Mutating an antibody against a Chloroflexota ABM domain protein

The surface covered by this antibody was mostly helical: two stretches of the target chain, with short loop segments, presenting small alanines and threonines among histidines, charged residues and a few larger hydrophobic side chains. The target was an ABM domain-containing protein from a Chloroflexota bacterium, and the binder was an antibody Fv. Every structure and every change in binding described here was predicted, and none was measured.

The target sequence: MAIARQTVVRHLPGAAKKVEDVLDRLEAHYATFPGYMFGFRYQPTDDAGEMGRIALWRSLADADHAAQQTHTIALRAELNSLIHEKHIERVLEIRGKPQKLLGL

The starting antibody: VH: EVQLVQSGPEVKKPGASIKVSCRASGYTADLIFITWVRQAPGQGLEWMGWIVPQDDKTNSAQKFQGRVTMTTDTSTSTAYMEVRSLRSDDTAVYYCARLEVYFPTGSWDMYWGQGTLVTVSS VL: DIVMTQSPLSLPVTLGQPASISCRSSRGLVHPHGLGFLNWFQQRPGQSPRRLIHNMSKRDSGVPDRFSGSGSRTDFTLKISRVEAEDVGVYYCMQDLQNPHTFGQGTKVEIK

Residues are numbered sequentially along each chain, not by an antibody convention. Each step was made on the best design so far, the parent sequence, and compared with it.

The first step was heavy-chain F103M + light-chain N99R. F103, in CDR-H3, lay against target A77, E78 and S81, while N99, in CDR-L3, hydrogen-bonded to target Q68, Q69 and T70. The result was a large predicted loss. The variant could not be placed reliably on the target, so there were no new contacts to read, and either mutation could have been responsible.

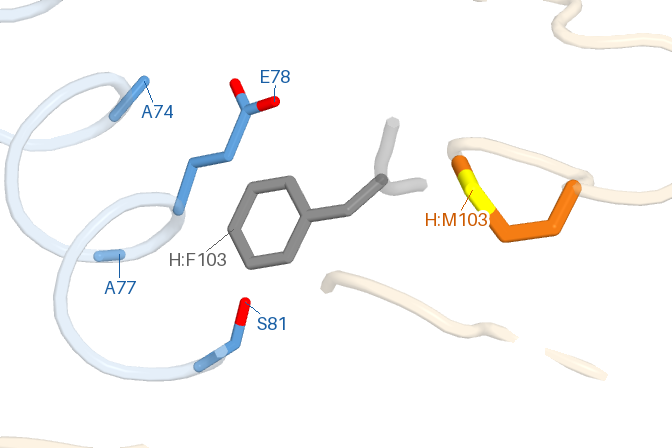
Heavy-chain F103M laid onto the parent pose near target A77, E78 and S81, with the old side chain gray, the new one orange and target residues blue. Here and below, any dashes link polar atoms that lie close in one sampled model; the discussion ignores those that don't recur across predictions.

Next came heavy-chain I32A + P104Y. I32, in CDR-H1, had no consistent contact with the target, and P104, in CDR-H3, only grazed target R25 and E78. Predicted binding was essentially unchanged, and the parent sequence stayed. Neither new residue engaged the target, and heavy-chain W50 and W108 stopped packing against target T70, apparently at little cost.

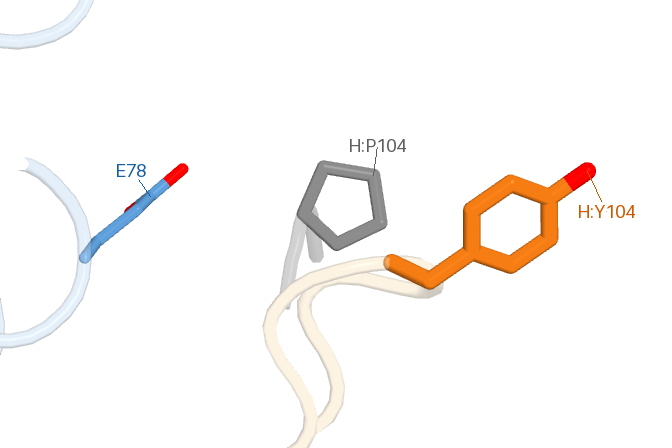
Heavy-chain P104Y beside target E78.

The third step, heavy-chain F33W, enlarged a CDR-H1 ring that rested on target T70 and I73. Predicted binding was sharply reduced. No dependable complex emerged, but one possibility is that the indole was too big for the space the phenyl ring had filled.

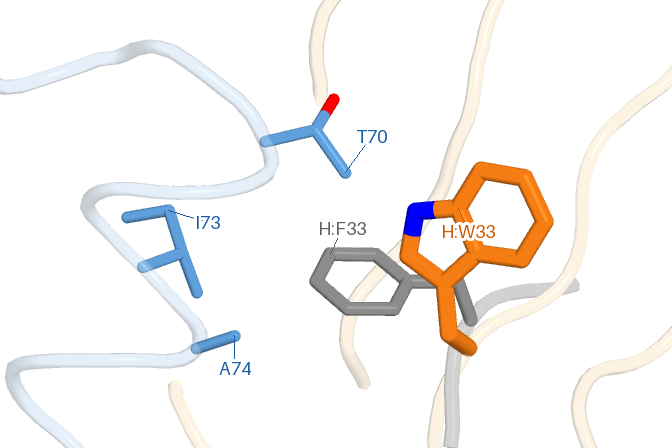
Heavy-chain F33W laid onto the parent pose, with target T70, I73 and A74.

Light-chain H31F + N99Y followed. H31, in CDR-L1, hydrogen-bonded to target H29 and touched target T32, and N99 had its bonds to target Q68 through T70. This pair gave a large predicted loss. F31 kept only the T32 contact. Y99 still bonded to Q68 and T70, but nearby light-chain L97 and Q98 lost their packing, and light-chain H101 lost its bond to T70. The bulky tyrosine may have displaced CDR-L3, though the missing H29 bond could also have mattered.

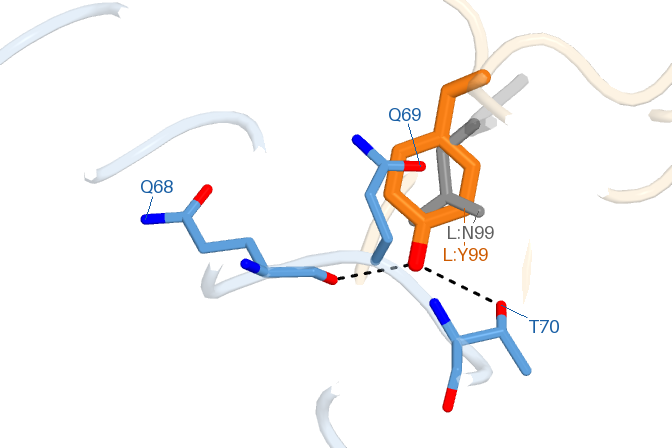
Light-chain N99Y with target Q68, Q69 and T70.

In the fifth step, heavy-chain F33P replaced the ring over target T70 and I73 with proline. The predicted loss was large, and the binding arrangement was left uncertain. Proline removes the aromatic surface and constrains the backbone, and either effect might explain the result.

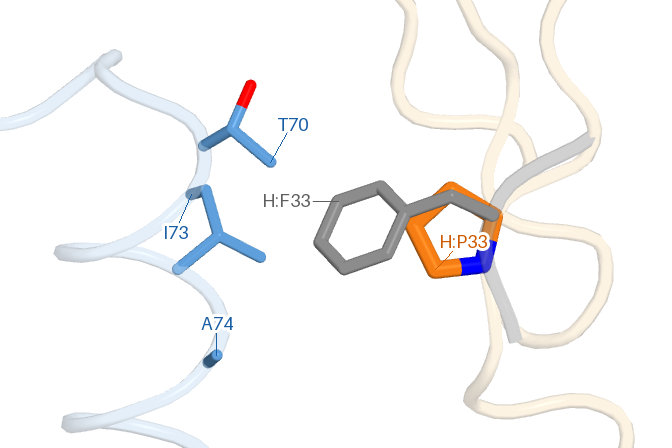
Heavy-chain F33P laid onto the parent pose, with target T70, I73 and A74.

The sixth step was heavy-chain N59S + light-chain L97V. N59, in CDR-H2, brushed target Q68, and L97, in CDR-L3, leaned on target F33. Predicted binding stayed about level, and neither mutation was kept. S59 made no lasting contact, V97 only skimmed target F33 and Q69, and light-chain Q98 came away from target H65. A smaller hydrophobic residue seemed tolerable at light-chain 97.

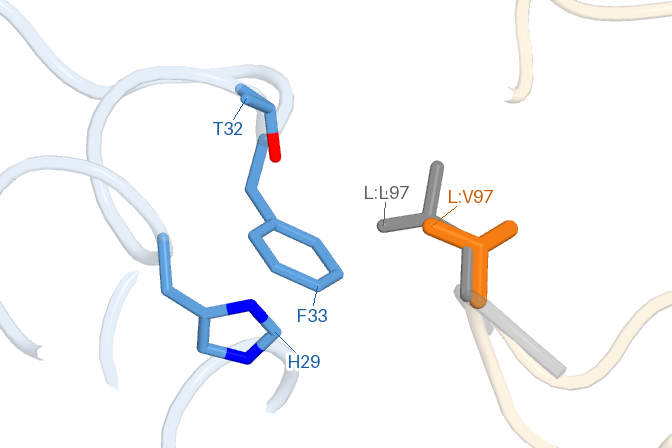
Light-chain L97V with target H29, T32 and F33.

Then came light-chain R27Y + L38F, both in CDR-L1. R27 hydrogen-bonded to the backbone of target T32, while L38 had no regular partner on the target. Predicted binding was improved, and both mutations entered the parent sequence. Y27 kept the backbone bond and added packing against target P34, and light-chain Q98 now reached target F33. Aromatic rings sit well against proline, which offers a plausible reason. F38 stayed off the target, but an indirect contribution from it could not be excluded.

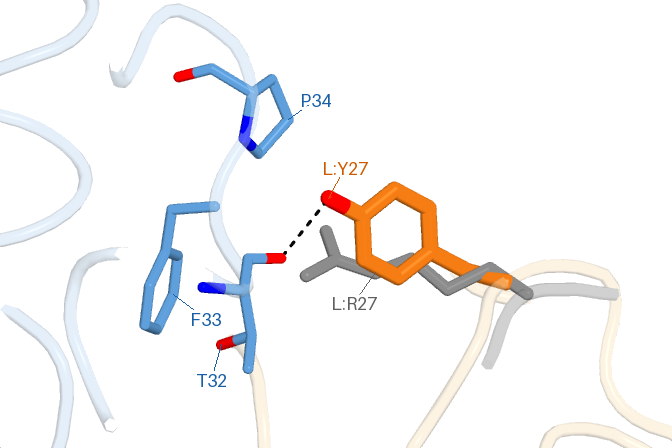
Light-chain R27Y with target T32, F33 and P34.

The eighth step, heavy-chain F103G, removed the side chain lying along target A77, E78 and S81. Predicted binding fell steeply, with no trustworthy placement of the antibody. The small alanine and serine probably leave a shallow patch of helix that a ring covers well, and glycine may also have loosened the loop.

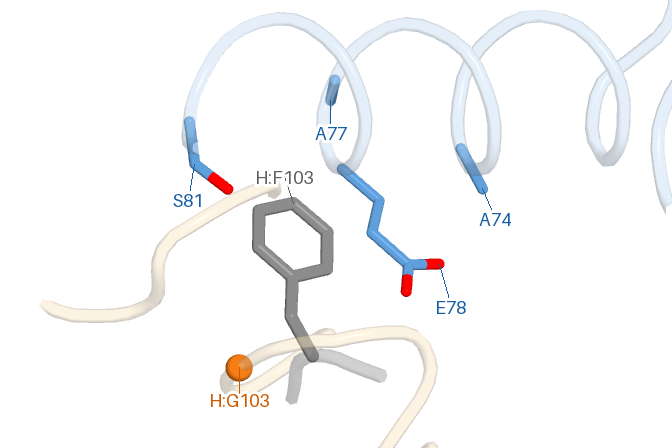
Heavy-chain F103G with target A74, A77, E78 and S81.

Light-chain H31N came next, replacing the histidine that bonded to target H29 and touched target T32. It brought a predicted gain and was carried forward. N31 gave up those contacts and settled against target A28. Meanwhile light-chain P32 gained target A28 and A31, and light-chain H33 gained target R25. The smaller residue seems to have let the loop lie closer along the helix, which the earlier phenylalanine had not done. Giving up a hydrogen bond can evidently pay if the neighbors fit better.

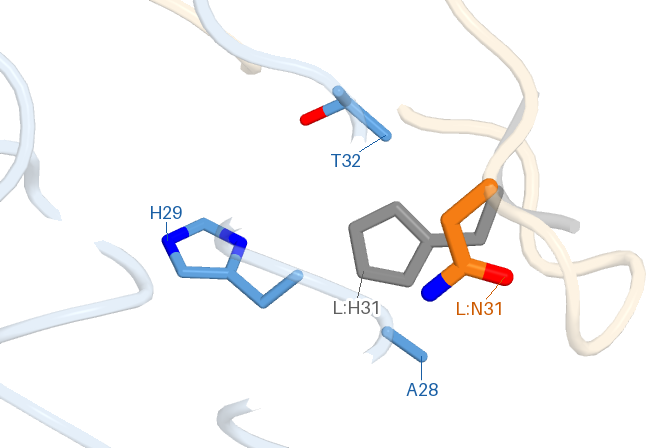
Light-chain H31N with target A28, H29 and T32.

The tenth step was light-chain Y27N + L97S. Y27 bonded to the backbone of target T32 and covered target P34, and L97 now touched both T32 and F33 of the target. Predicted binding was greatly reduced. N27 lost hold of the target, S97 made only glancing contact, and light-chain N31 and P32 slipped off target A28 and A31, respectively. A new backbone bond from light-chain D96 to target H71 did not compensate. Together, the small polar residues probably removed too much nonpolar packing.

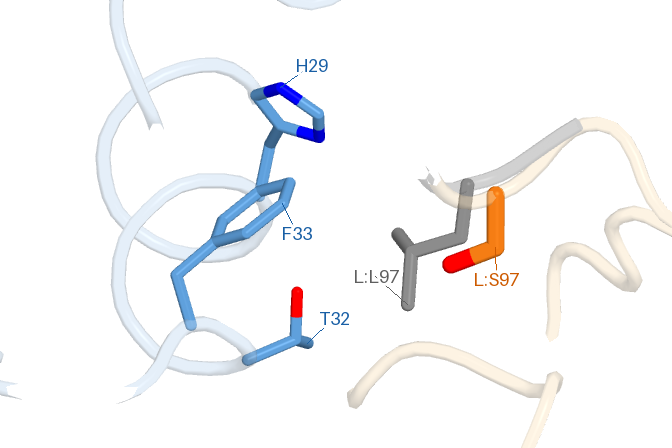
Light-chain L97S with target H29, T32 and F33.

The eleventh step was light-chain F37Y + Q98M. F37, in CDR-L1, rested on target H71, while Q98, in CDR-L3, touched target F33 and hydrogen-bonded to target H65. The outcome was a predicted gain, and this variant became the parent sequence. Y37 kept the H71 contact and both touched and hydrogen-bonded to target H29, the partner given up in the ninth step. M98 nestled against target F33, P34 and H65. Light-chain H33 also reached target D24, while light-chain N99 lost its packing with target Q69. The added hydroxyl and the flexible nonpolar methionine each appeared to suit their surroundings, but their contributions were not separated.

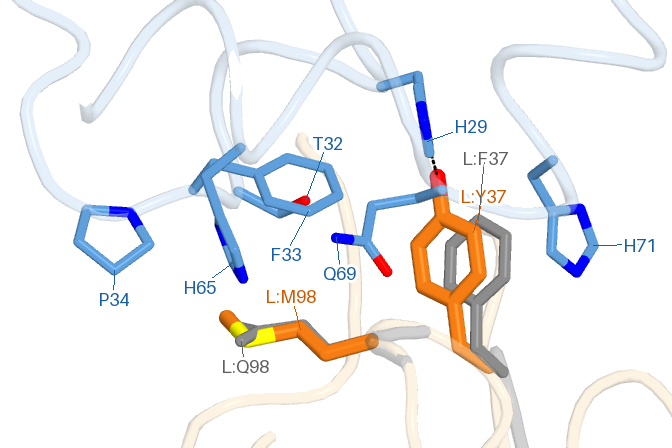
Light-chain F37Y + Q98M with target H29, F33, P34, H65 and H71.

Heavy-chain F33N + light-chain N31P then changed the ring on target T70 and I73 and the asparagine on target A28. A large predicted loss followed, without a reliable model of the complex. This matched the earlier replacements of heavy-chain F33, although a proline in CDR-L1 could have done its own damage.

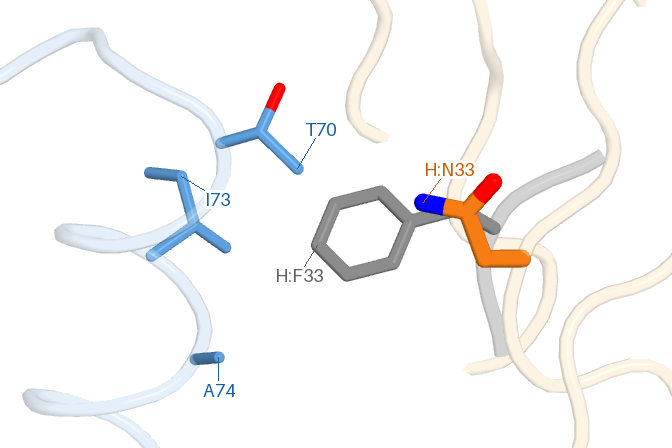
Heavy-chain F33N laid onto the parent pose, with target T70, I73 and A74.

The thirteenth step was heavy-chain W50F, in CDR-H2, where the tryptophan hydrogen-bonded to target T70 and pressed against both T70 and I73. Predicted binding hardly moved, and W50 was retained. F50 touched only I73, and light-chain N99 also lost its bond to T70. Those bonds looked dispensable, at least with a ring still against I73.

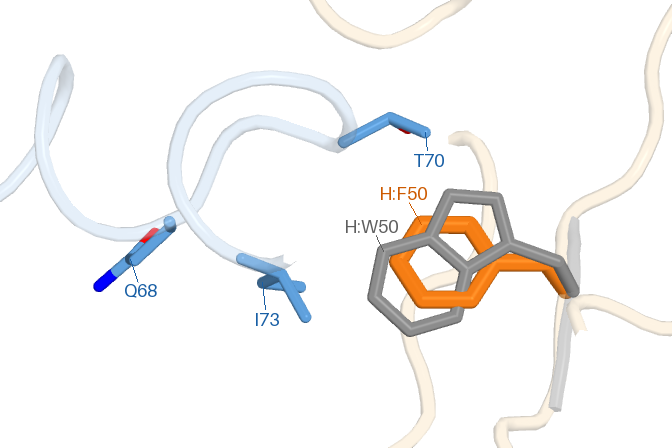
Heavy-chain W50F with target Q68, T70 and I73.

Heavy-chain P104D put a negative charge where proline had lightly touched target R25 and E78. There was no clear predicted gain or loss, so the parent sequence stood. D104 formed no stable contact, even with the arginine. Neighboring heavy-chain T105, by now engaged with the target, lost its bond to R25, its backbone bond to E78 and its packing against target A74. The contacts did not explain why this cost so little.

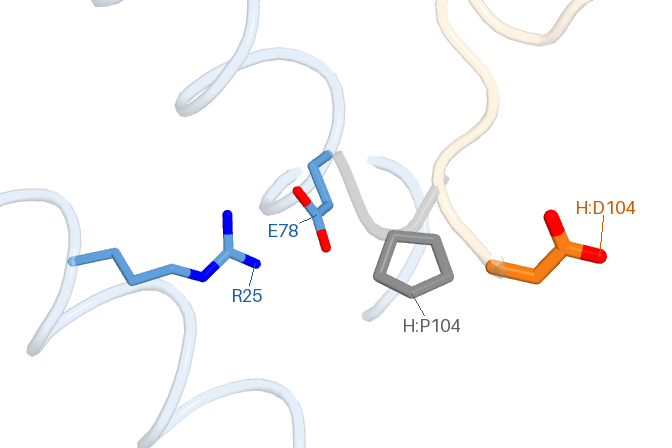
Heavy-chain P104D with target R25 and E78.

In the fifteenth step, light-chain L97N exchanged the leucine on target T32 and F33 for a polar residue of similar size. Predicted binding was reduced. N97 hydrogen-bonded to T32 but no longer covered F33, while light-chain N99 regained its packing with target Q69. Alongside the valine and serine variants, this suggested that nonpolar character mattered more here than an added hydrogen bond.

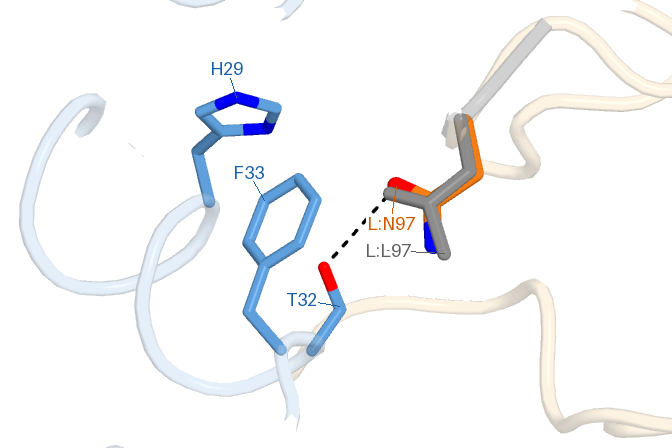
Light-chain L97N with target H29, T32 and F33.

Heavy-chain W108N followed, at a CDR-H3 tryptophan spanning target T70, H71 and A74. Predicted binding was about the same, and the mutation was not adopted. N108 had no persistent contact with the target. The contacts offered no reason why so large a side chain could be spared.

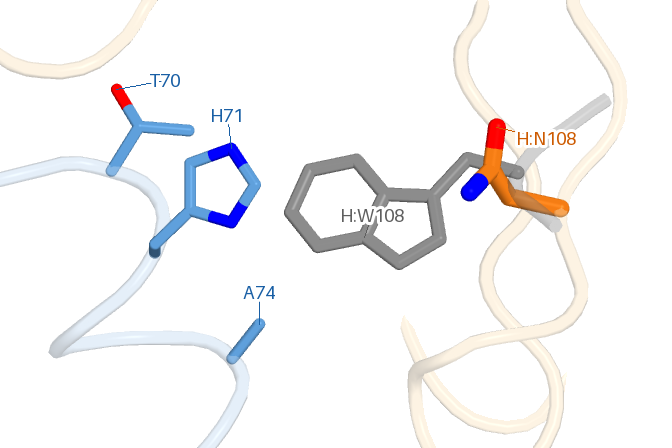
Heavy-chain W108N with target T70, H71 and A74.

The seventeenth step, heavy-chain L31H, changed a CDR-H1 leucine that sat on target A74 and A77. It left predicted binding much as it was, and the leucine stayed. H31 touched only A77, perhaps because this position was exposed enough to accept a polar ring.

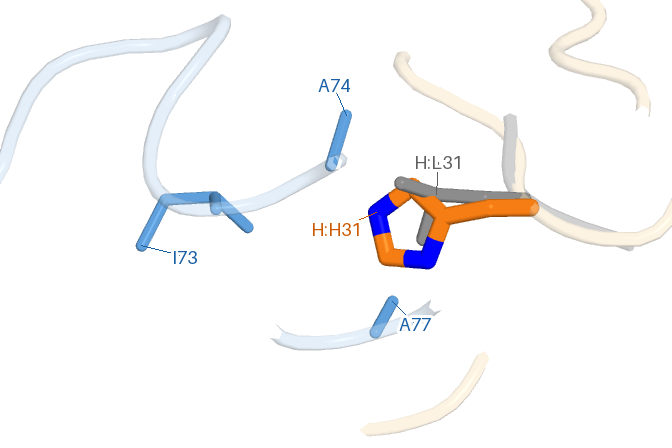
Heavy-chain L31H with target I73, A74 and A77.

The eighteenth step was heavy-chain F103W + P104K. F103 covered target A77, E78 and S81, and P104 lay just within reach of target R25 and E78. Predicted binding was effectively unchanged, and the pair was not kept. W103 held A77 and E78, K104 found no steady partner, and heavy-chain T105 lost the same contacts as with P104D. Set against the methionine and glycine variants, this suggested that an aromatic ring was what mattered at position 103.

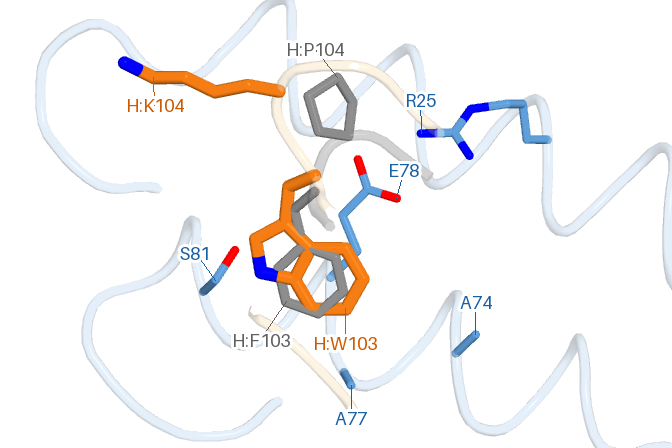
Heavy-chain F103W + P104K with target R25, A77, E78 and S81.

The best design overall was therefore the one from the eleventh step, carrying light-chain R27Y + H31N + F37Y + L38F + Q98M and the original heavy chain. It showed a large predicted gain over the start, and its interface was modelled with confidence.

Its sequence: VH: EVQLVQSGPEVKKPGASIKVSCRASGYTADLIFITWVRQAPGQGLEWMGWIVPQDDKTNSAQKFQGRVTMTTDTSTSTAYMEVRSLRSDDTAVYYCARLEVYFPTGSWDMYWGQGTLVTVSS VL: DIVMTQSPLSLPVTLGQPASISCRSSYGLVNPHGLGYFNWFQQRPGQSPRRLIHNMSKRDSGVPDRFSGSGSRTDFTLKISRVEAEDVGVYYCMQDLMNPHTFGQGTKVEIK

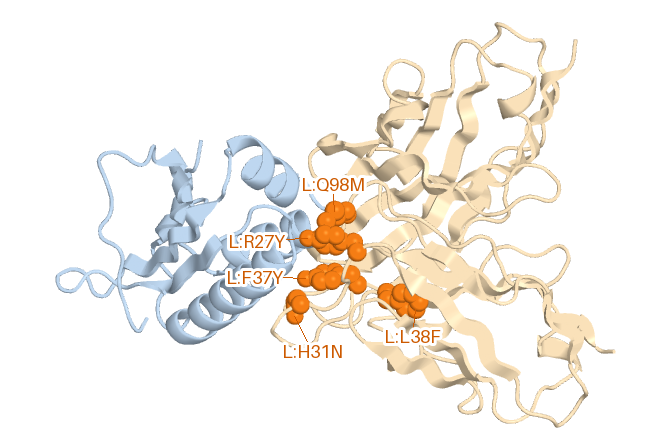
The whole final complex, with the target pale blue, the binder pale orange and the side chains that differ from the start as orange spheres.

So what did this target want from a binder? Along the target helix from T70 to S81, the predictions favored two heavy-chain aromatic rings: phenylalanine specifically at 33, against target T70 and I73, and phenylalanine or tryptophan at 103, against target A77 and E78. Heavy-chain 31, 50, 104 and 108 accepted the replacements tried without benefit, so touching the target did not by itself make a residue essential.

The predicted gains came from the light chain, mainly where it met target D24 through P34. The favored design had tyrosine at light-chain 27 against target P34, a compact asparagine at 31, tyrosine at 37 bonding to target H29, and nonpolar side chains at 97 and 98 around target F33. Among the mutations kept, only H31N was tested alone, and L38F came along without a target contact of its own. Light-chain N99 bonded to target Q68 through T70 and looked worth keeping, although its bulkier replacements were only tried in pairs.

The predictions argued against replacing heavy-chain F33, removing the ring at heavy-chain 103, and putting a polar residue at light-chain 97, even one able to form a new hydrogen bond.